Researcher: A leucine sits at the end of a short helix, beside glutamates and a lysine, in our site on 7,8-dihydroneopterin aldolase from Loigolactobacillus.

The target sequence is MGQIKITNMQFYTYNGVLEEENKLGQRLEVDVALQVPFEKIGTKDDLRQTVNYAAVYQTIAQSVKTHQYQLIESLTNYLTQVILAAYPKVMGIKLELRKYSVPIDGIFDHVAVVSEVKRDDA

The starting design, a 68-residue minibinder with two helices, is DEREERRRAALTFLRRQIRNFRKDIRRYRRALRRGGGSARQRRRLRRKLRFNIAFSRAAIRLFRKLAR

Here is the predicted structure of the unmutated complex.
Amino acid sequence: MGQIKITNMQFYTYNGVLEEENKLGQRLEVDVALQVPFEKIGTKDDLRQTVNYAAVYQTIAQSVKTHQYQLIESLTNYLTQVILAAYPKVMGIKLELRKYSVPIDGIFDHVAVVSEVKRDDA
Amino acid sequence: DEREERRRAALTFLRRQIRNFRKDIRRYRRALRRGGGSARQRRRLRRKLRFNIAFSRAAIRLFRKLAR
Repeated sequence: MGQIKITNMQFYTYNGVLEEENKLGQRLEVDVALQVPFEKIGTKDDLRQTVNYAAVYQTIAQSVKTHQYQLIESLTNYLTQVILAAYPKVMGIKLELRKYSVPIDGIFDHVAVVSEVKRDDA
Repeated sequence: DEREERRRAALTFLRRQIRNFRKDIRRYRRALRRGGGSARQRRRLRRKLRFNIAFSRAAIRLFRKLAR
């Protein structure tokens, strides 16, 4: 079992509970790690046996563009469902979604929602 | 009350957004001054710059309205 990672995908989204978040938007950063059985790919260099990470990026980008949620936890759940449905070779998925302009008066870099789901855990 | 808590949360969000827009404006202006890159890349930077300026102004207007 191996991993394919796409790190620090950057989007501009209009998610959030506040009206001002929905109106002005904010940056959202996304990491994804996909568990894929590399042993089935072997050394035959067969592109059809792997997961197309360019396609995965486009799936995430389109989902973020077309789905506006109040909670980024909801977006995280949607992304999990969409990826597992579209890419049967993915045996598990870890997501981290980061937002920076959170309405918390304090000193920190960002707030992140992290999930990890395996195909058989659904 | 919930109205005042929501107002404070909105002001905090707007303050952070204004800071982030200004940070990006400075970054894009610096990149454009240094030159380099293709005409397509420079056009993309100018669009990002215009976006950040417009949204910064909108955020400042909303902040002033809510702070009264």

Modeller: That leucine is the target's L24. All the structures and outcomes we discuss are computed predictions, and none comes from an experiment.

Researcher: Take L14H+F51L+L66N. In the binder, L14 on the first helix rests against target E20. On the second, F51 lies against target Y12 and L66 grazes E20.

Modeller: The variant is a poorer predicted binder, so the starting design remains the running best. No reliable pose emerges. Making both leucines polar and removing an aromatic ring may weaken the packing, but their effects can't be separated.

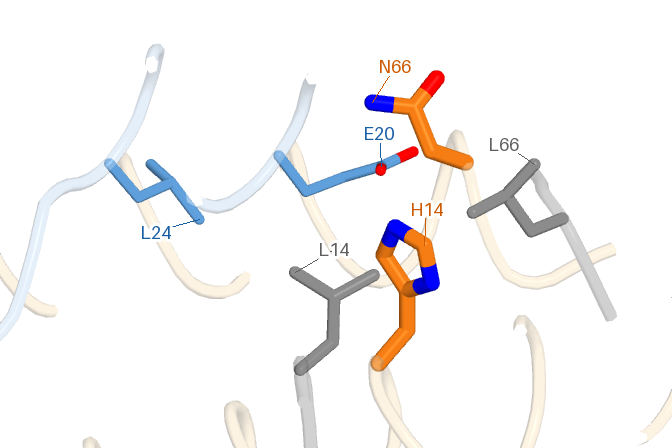
L14H and L66N, laid onto the starting pose near target E20 and L24, with old side chains gray, new ones orange and target residues blue. Only one of the repeated predictions is pictured each time, with dashes for its possible hydrogen bonds; some don't hold up in repeat predictions, and the text doesn't count them.

Researcher: What about F13I? This first-helix ring touches target E20, E21, Q26 and S101.

Modeller: It is predicted to be deleterious and is dropped. The binder's placement again becomes uncertain. A shorter, branched isoleucine probably cannot span the surface that the ring covers.

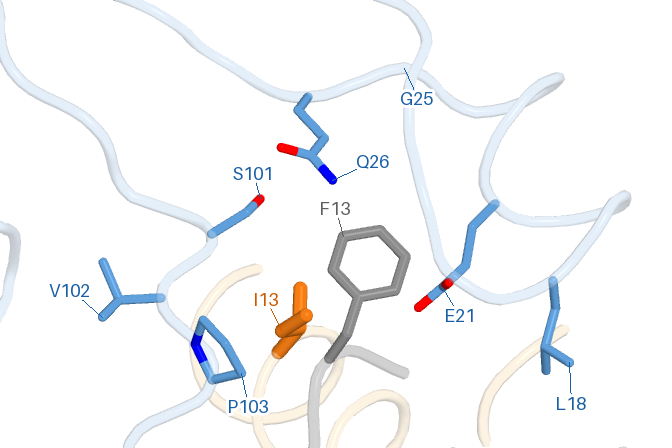
F13I among target L18, E21, G25, Q26, S101, V102 and P103.

Researcher: And T12I+N20H, both on the first helix? T12 meets P103 and I104 in a target loop, and N20 hydrogen-bonds to target S101.

Modeller: This pair is predicted to be beneficial and becomes the running best. I12 keeps the threonine's partners and reaches target D105, while H20 only brushes target Y100 and S101. Isoleucine plausibly suits the nonpolar proline and isoleucine opposite, though neither mutation is seen alone.

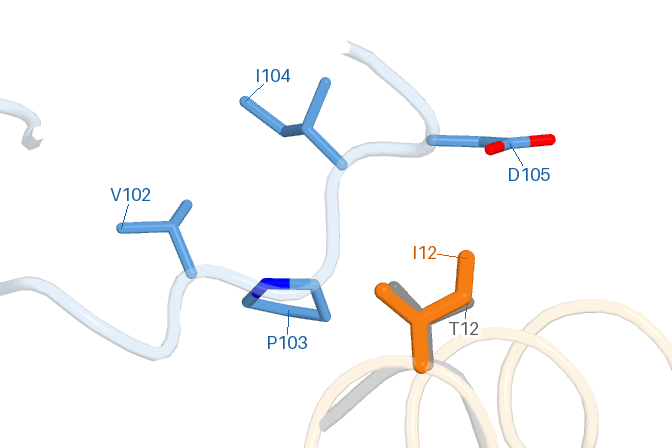
T12I beside target V102, P103, I104 and D105.

Researcher: Consider R16K+H20Y+A58L. R16, on the first helix, touches target S101 and F108 and hydrogen-bonds to the backbone of V102, I104 and G106. H20 has those faint contacts, and second-helix A58 hardly reaches target L24.

Modeller: The result is a better predicted binder, and all three mutations carry forward. K16 gives up F108 and G106 but keeps the rest. Y20 settles against target Y100, and both L58 and the binder's A59 meet L24. Added aromatic and aliphatic packing may outweigh what the arginine supplied, but the credit belongs to the set.

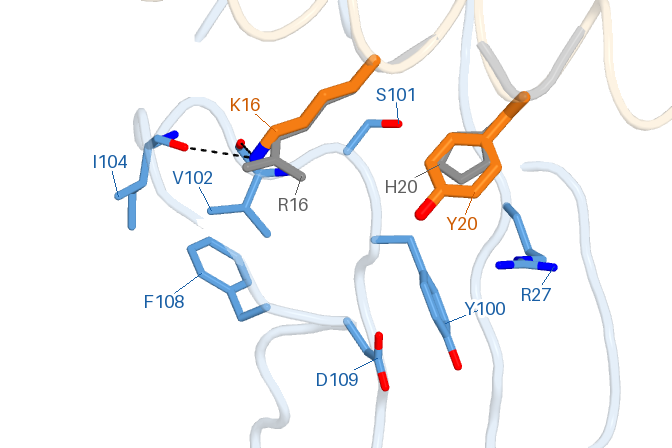
R16K and H20Y with target R27, Y100, S101, V102, I104, F108 and D109.

Researcher: What does F55Q do? That second-helix ring lies against target L24.

Modeller: It is predicted to be advantageous and joins the running best. Q55 still touches L24 and adds a hydrogen bond to its backbone, which phenylalanine's side chain cannot make and which likely helps. Elsewhere, binder Q17 and F21 gain contact with L24, L62 loses it, and L66 closes on target E20.

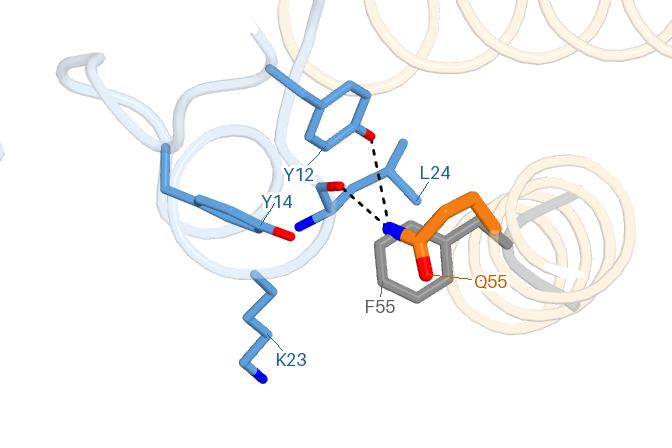
F55Q near target Y12, Y14, K23 and L24.

Researcher: How about A39R, at a second-helix position with no lasting target contact?

Modeller: The prediction is neutral, so A39 stays. Arginine finds no steady partner on the target either.

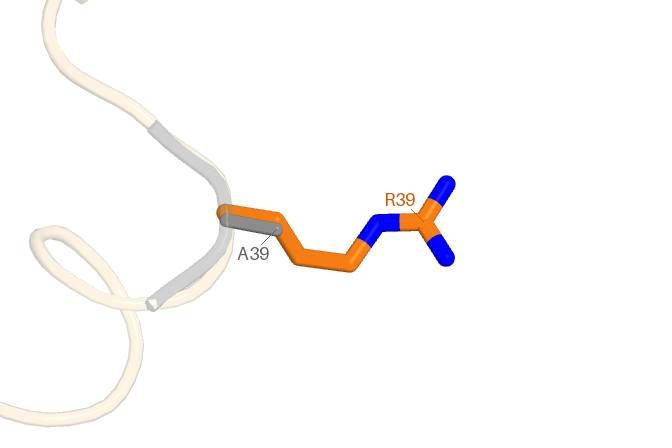
A39R, with no target residue near enough to draw.

Researcher: Take I12V+K16E+Q17K. I12 touches the target's P103 to D105, and K16 bonds to the V102 and I104 backbone. Q17 contacts target L24 and Q26 and hydrogen-bonds to S101 and the G25 backbone.

Modeller: These are predicted to be severely damaging and are discarded. V12 keeps its contacts, but E16 only skims V102. K17 holds G25 while losing L24 and the S101 bond, and binder F21 leaves target Y12 and L24. Glutamate cannot donate hydrogen bonds to backbone carbonyls as lysine can, making it a likely but unisolated cause.

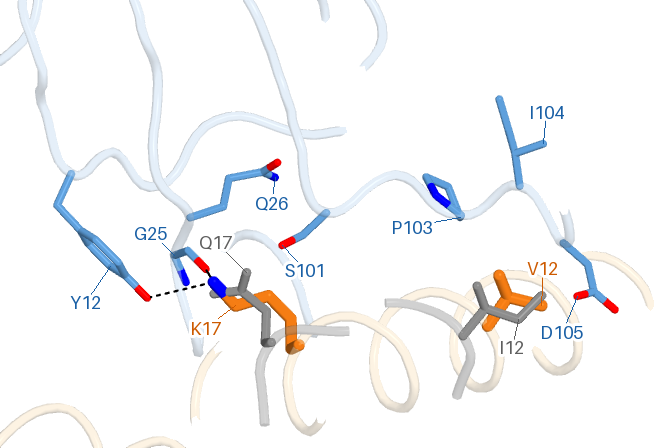
Q17K and I12V with target Y12, G25, Q26, S101, P103, I104 and D105.

Researcher: And A9D+L66F? A9, early in the first helix, touches target L18, and L66 rests on target E20.

Modeller: That gives a poorer predicted binder, which is set aside. D9 touches L18 and P103, F66 stays on E20, and binder F13 gains L18. The contacts don't explain the decline, though a carboxylate between nonpolar residues could be costly.

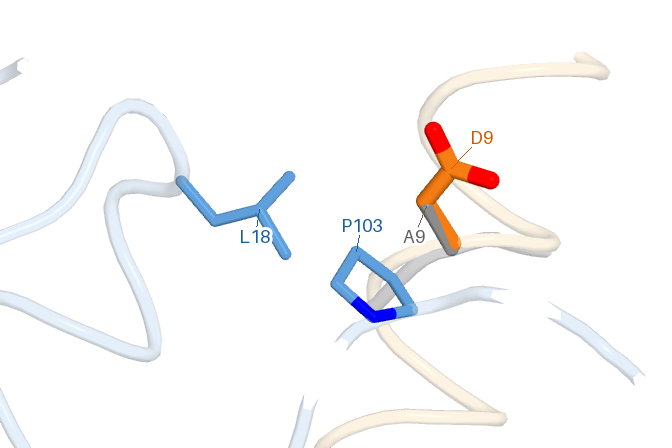
A9D beside target L18 and P103.

Researcher: What of A9L+Y20Q+Q55K? Their current target partners are L18 for A9, Y100 for Y20, and L24, including its backbone, for Q55.

Modeller: Together they are predicted to be neutral, leaving the running best unchanged. L9 adds target P103, binder I12 loses I104, and Q20 trades Y100 for a faint touch on R27. K55 preserves the L24 contacts, meets target Y12 and hydrogen-bonds to target Y14. Gains and losses may cancel.

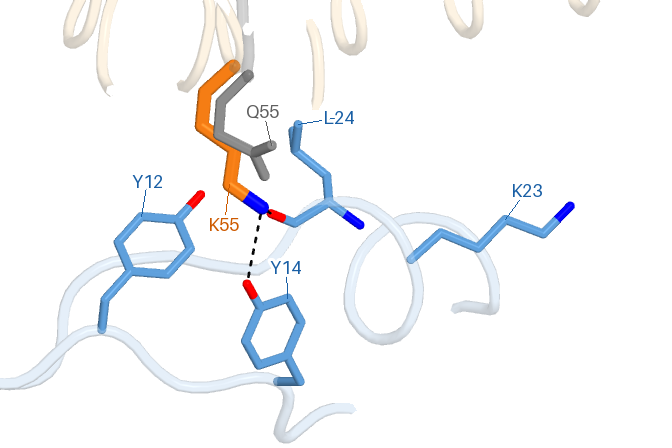
Q55K with target Y12, Y14, K23 and L24.

Researcher: Consider K16Y+L58I+L66T. K16 bonds to the target loop's backbone, L58 sits against target L24, and L66 against E20.

Modeller: This is a far poorer predicted binder and isn't kept. Y16 touches S101 but loses the backbone bonds. I58 still meets L24, T66 scarcely reaches E20, and binder Q55 loses its packing against L24. As with K16E, losing the hold on the loop is a plausible cause, although other mutations accompany it both times.

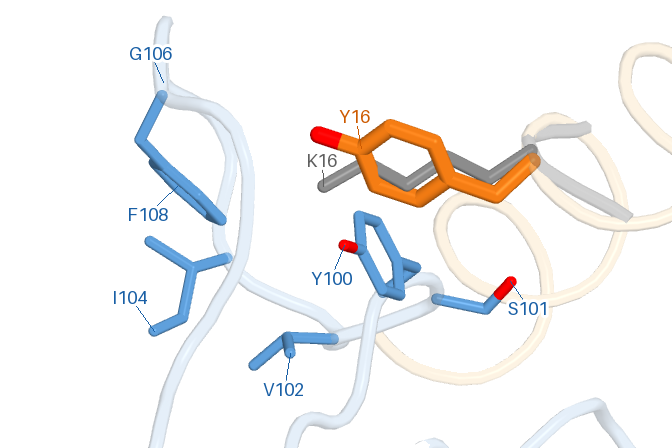
K16Y with target Y100, S101, V102, I104, G106 and F108.

Researcher: What about F13Y+F21W, on the first helix? F13 now spans target E20, E21, L24, Q26 and S101, while F21 touches target Y12 and L24.

Modeller: The pair is predicted to be tolerated, with no gain, so both phenylalanines stay. Y13 loses L24 and Q26 but bonds to the G25 backbone, which binder Q17 releases. W21 hydrogen-bonds to target Y12 and keeps L24, while Q17 and Q55 lose packing there. The rings seem to exchange interactions without a net benefit.

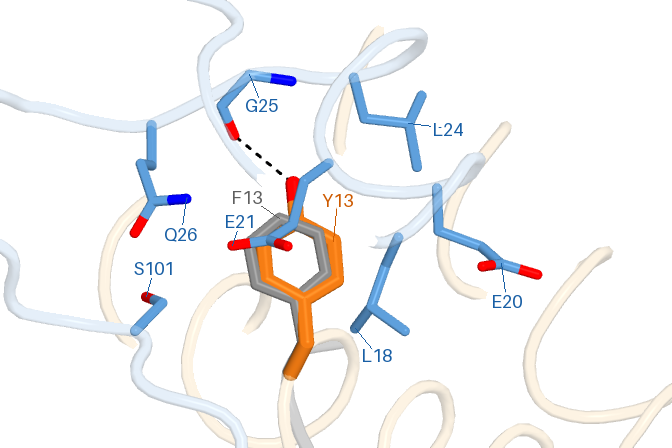
F13Y among target L18, E20, E21, L24, G25, Q26 and S101.

Researcher: And G37F, in the loop between the binder's helices, where glycine makes no stable target contact?

Modeller: It is predicted to be neutral and isn't adopted. The ring has no steady contact with the target either.

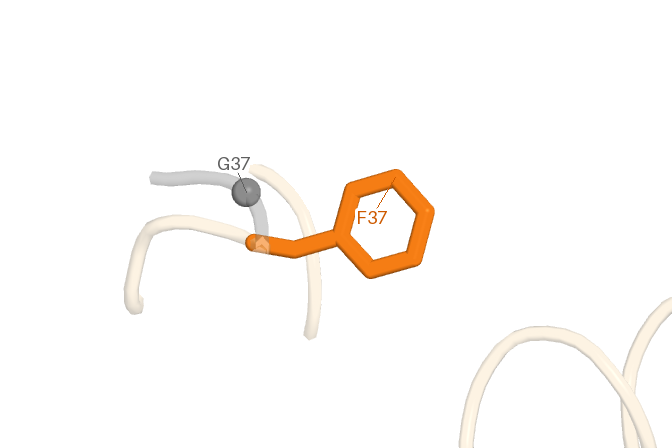
G37F, with no target residue close enough to show.

Researcher: How does A9L fare alone? The alanine touches target L18.

Modeller: Tolerated is the prediction, without improvement, so alanine remains. Leucine again reaches target P103 as binder I12 loses I104, perhaps an even trade along that loop.

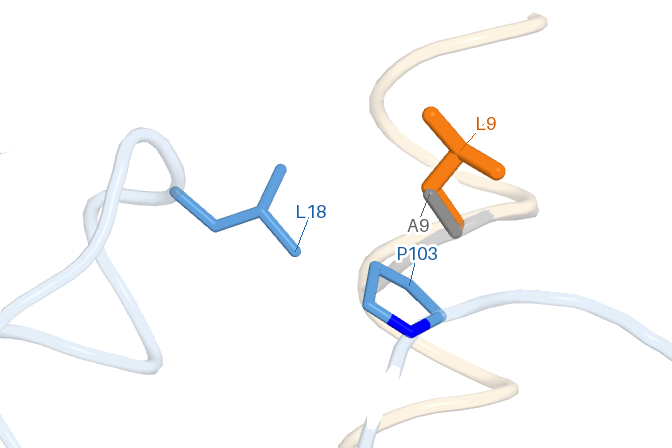
A9L beside target L18 and P103.

Researcher: What about the binder's K23A? This first-helix lysine has no persistent target partner.

Modeller: It is predicted to be neutral, and the running best stands. Alanine has no partner either, so the charge appears to contribute little to the interface.

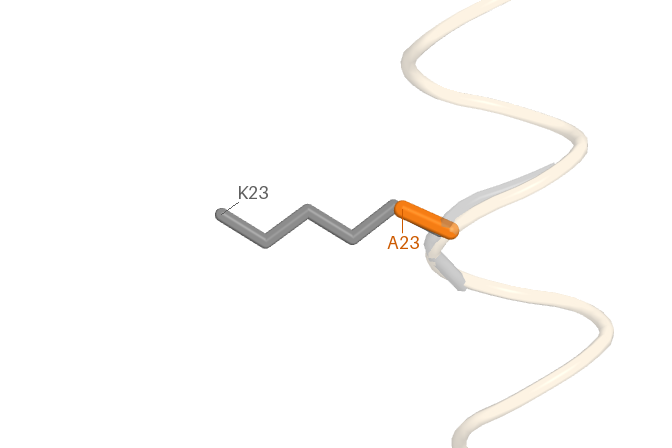
The binder's K23A, with no target residue within drawing range.

Researcher: Take I12T+F51A+L58I. I12 covers target P103 to D105, F51 lies against target Y12, and L58 against L24.

Modeller: The combination is predicted to be strongly deleterious and is dropped. T12 loses D105, A51 has no steady contact, and I58 retains L24. Binder Q17 and F21 leave L24, and Y20 shifts from Y100 to target R27. Binder R15 forms a salt bridge with D105 and Q17 bonds to target Y12, but these apparently cannot repay the lost packing. No single mutation can be blamed from this variant.

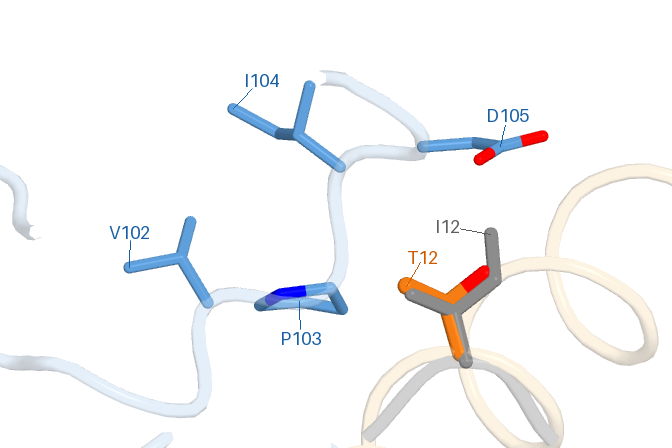
I12T beside target V102, P103, I104 and D105.

Researcher: And F21L, replacing the ring that touches target Y12 and L24?

Modeller: The mutation is predicted to be tolerated but no better, so F21 stays. Leucine loses L24 and only grazes Y12, suggesting that this ring's contacts are dispensable.

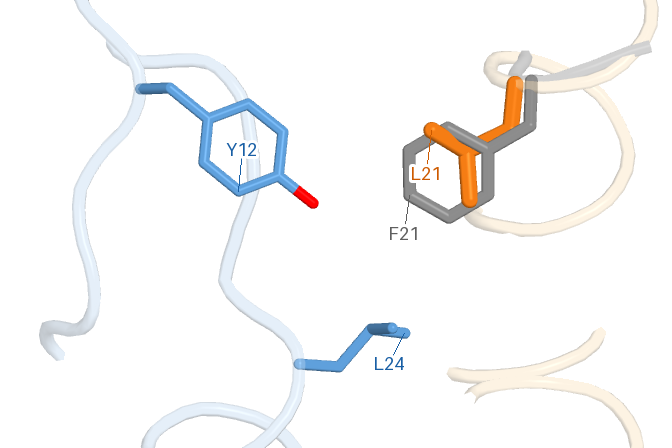
F21L near target Y12 and L24.

Researcher: What happens with Q55M? The glutamine touches target L24 and bonds to its backbone.

Modeller: Methionine makes a poorer predicted binder, so glutamine is retained. M55 keeps the packing but loses the hydrogen bond. That bond probably matters: glutamine and lysine both make it, while phenylalanine and methionine lack it and fare worse than glutamine.

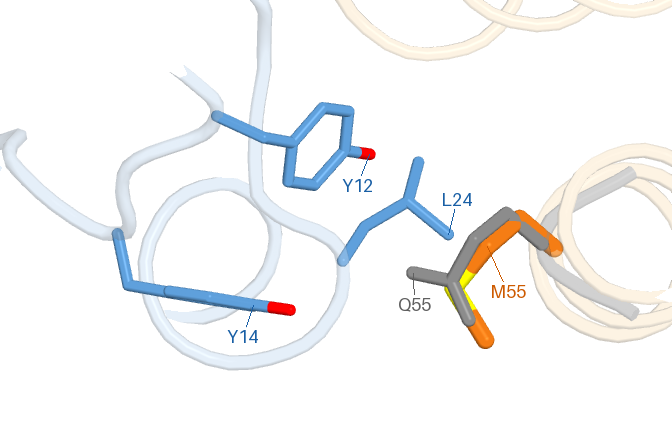
Q55M with target Y12, Y14 and L24.

Researcher: And F51K, where the ring rests against target Y12?

Modeller: It is predicted to be highly damaging and is rejected. Lysine makes no lasting contact. This isolated change suggests that aromatic packing against Y12 is important, consistent with the declines in the variants carrying F51L and F51A.

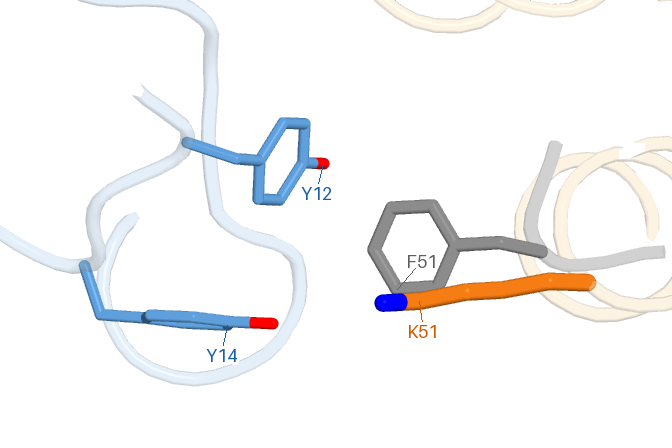
F51K near target Y12 and Y14.

Researcher: Which design comes out best overall?

Modeller: The one carrying T12I+R16K+N20Y+F55Q+A58L relative to the start. It is a far better predicted binder, with a confidently modelled interface.

Its sequence is DEREERRRAALIFLRKQIRYFRKDIRRYRRALRRGGGSARQRRRLRRKLRFNIAQSRLAIRLFRKLAR

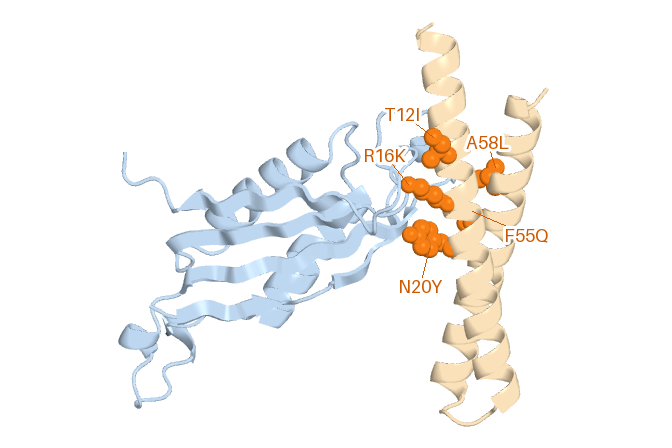
The final complex, with the target pale blue, the binder pale orange and side chains that differ from the start as orange spheres.

Researcher: So what does this target want from a binder?

Modeller: The predictions favor aromatic rings at binder position 51, against target Y12, and position 13, across E20, E21 and S101. At 55 they favor a side chain that can donate a hydrogen bond to the L24 backbone, such as glutamine. Those preferences have support from single mutations.

From combined mutations, they favor lysine at 16 for the V102 and I104 backbone, glutamine at 17 for G25 and S101, isoleucine at 12 against P103 to D105, and leucine at 58 against L24. Tyrosine at 20 meets Y100 but seems replaceable. Position 21 is forgiving, and the changes at 23, 37 and 39 make little difference.

The predictions argue against removing the rings at 13 or 51 and against nonpolar side chains at 55. Less certainly, they disfavor glutamate or tyrosine at 16, aspartate at 9, and replacing the leucines at 14, 58 and 66.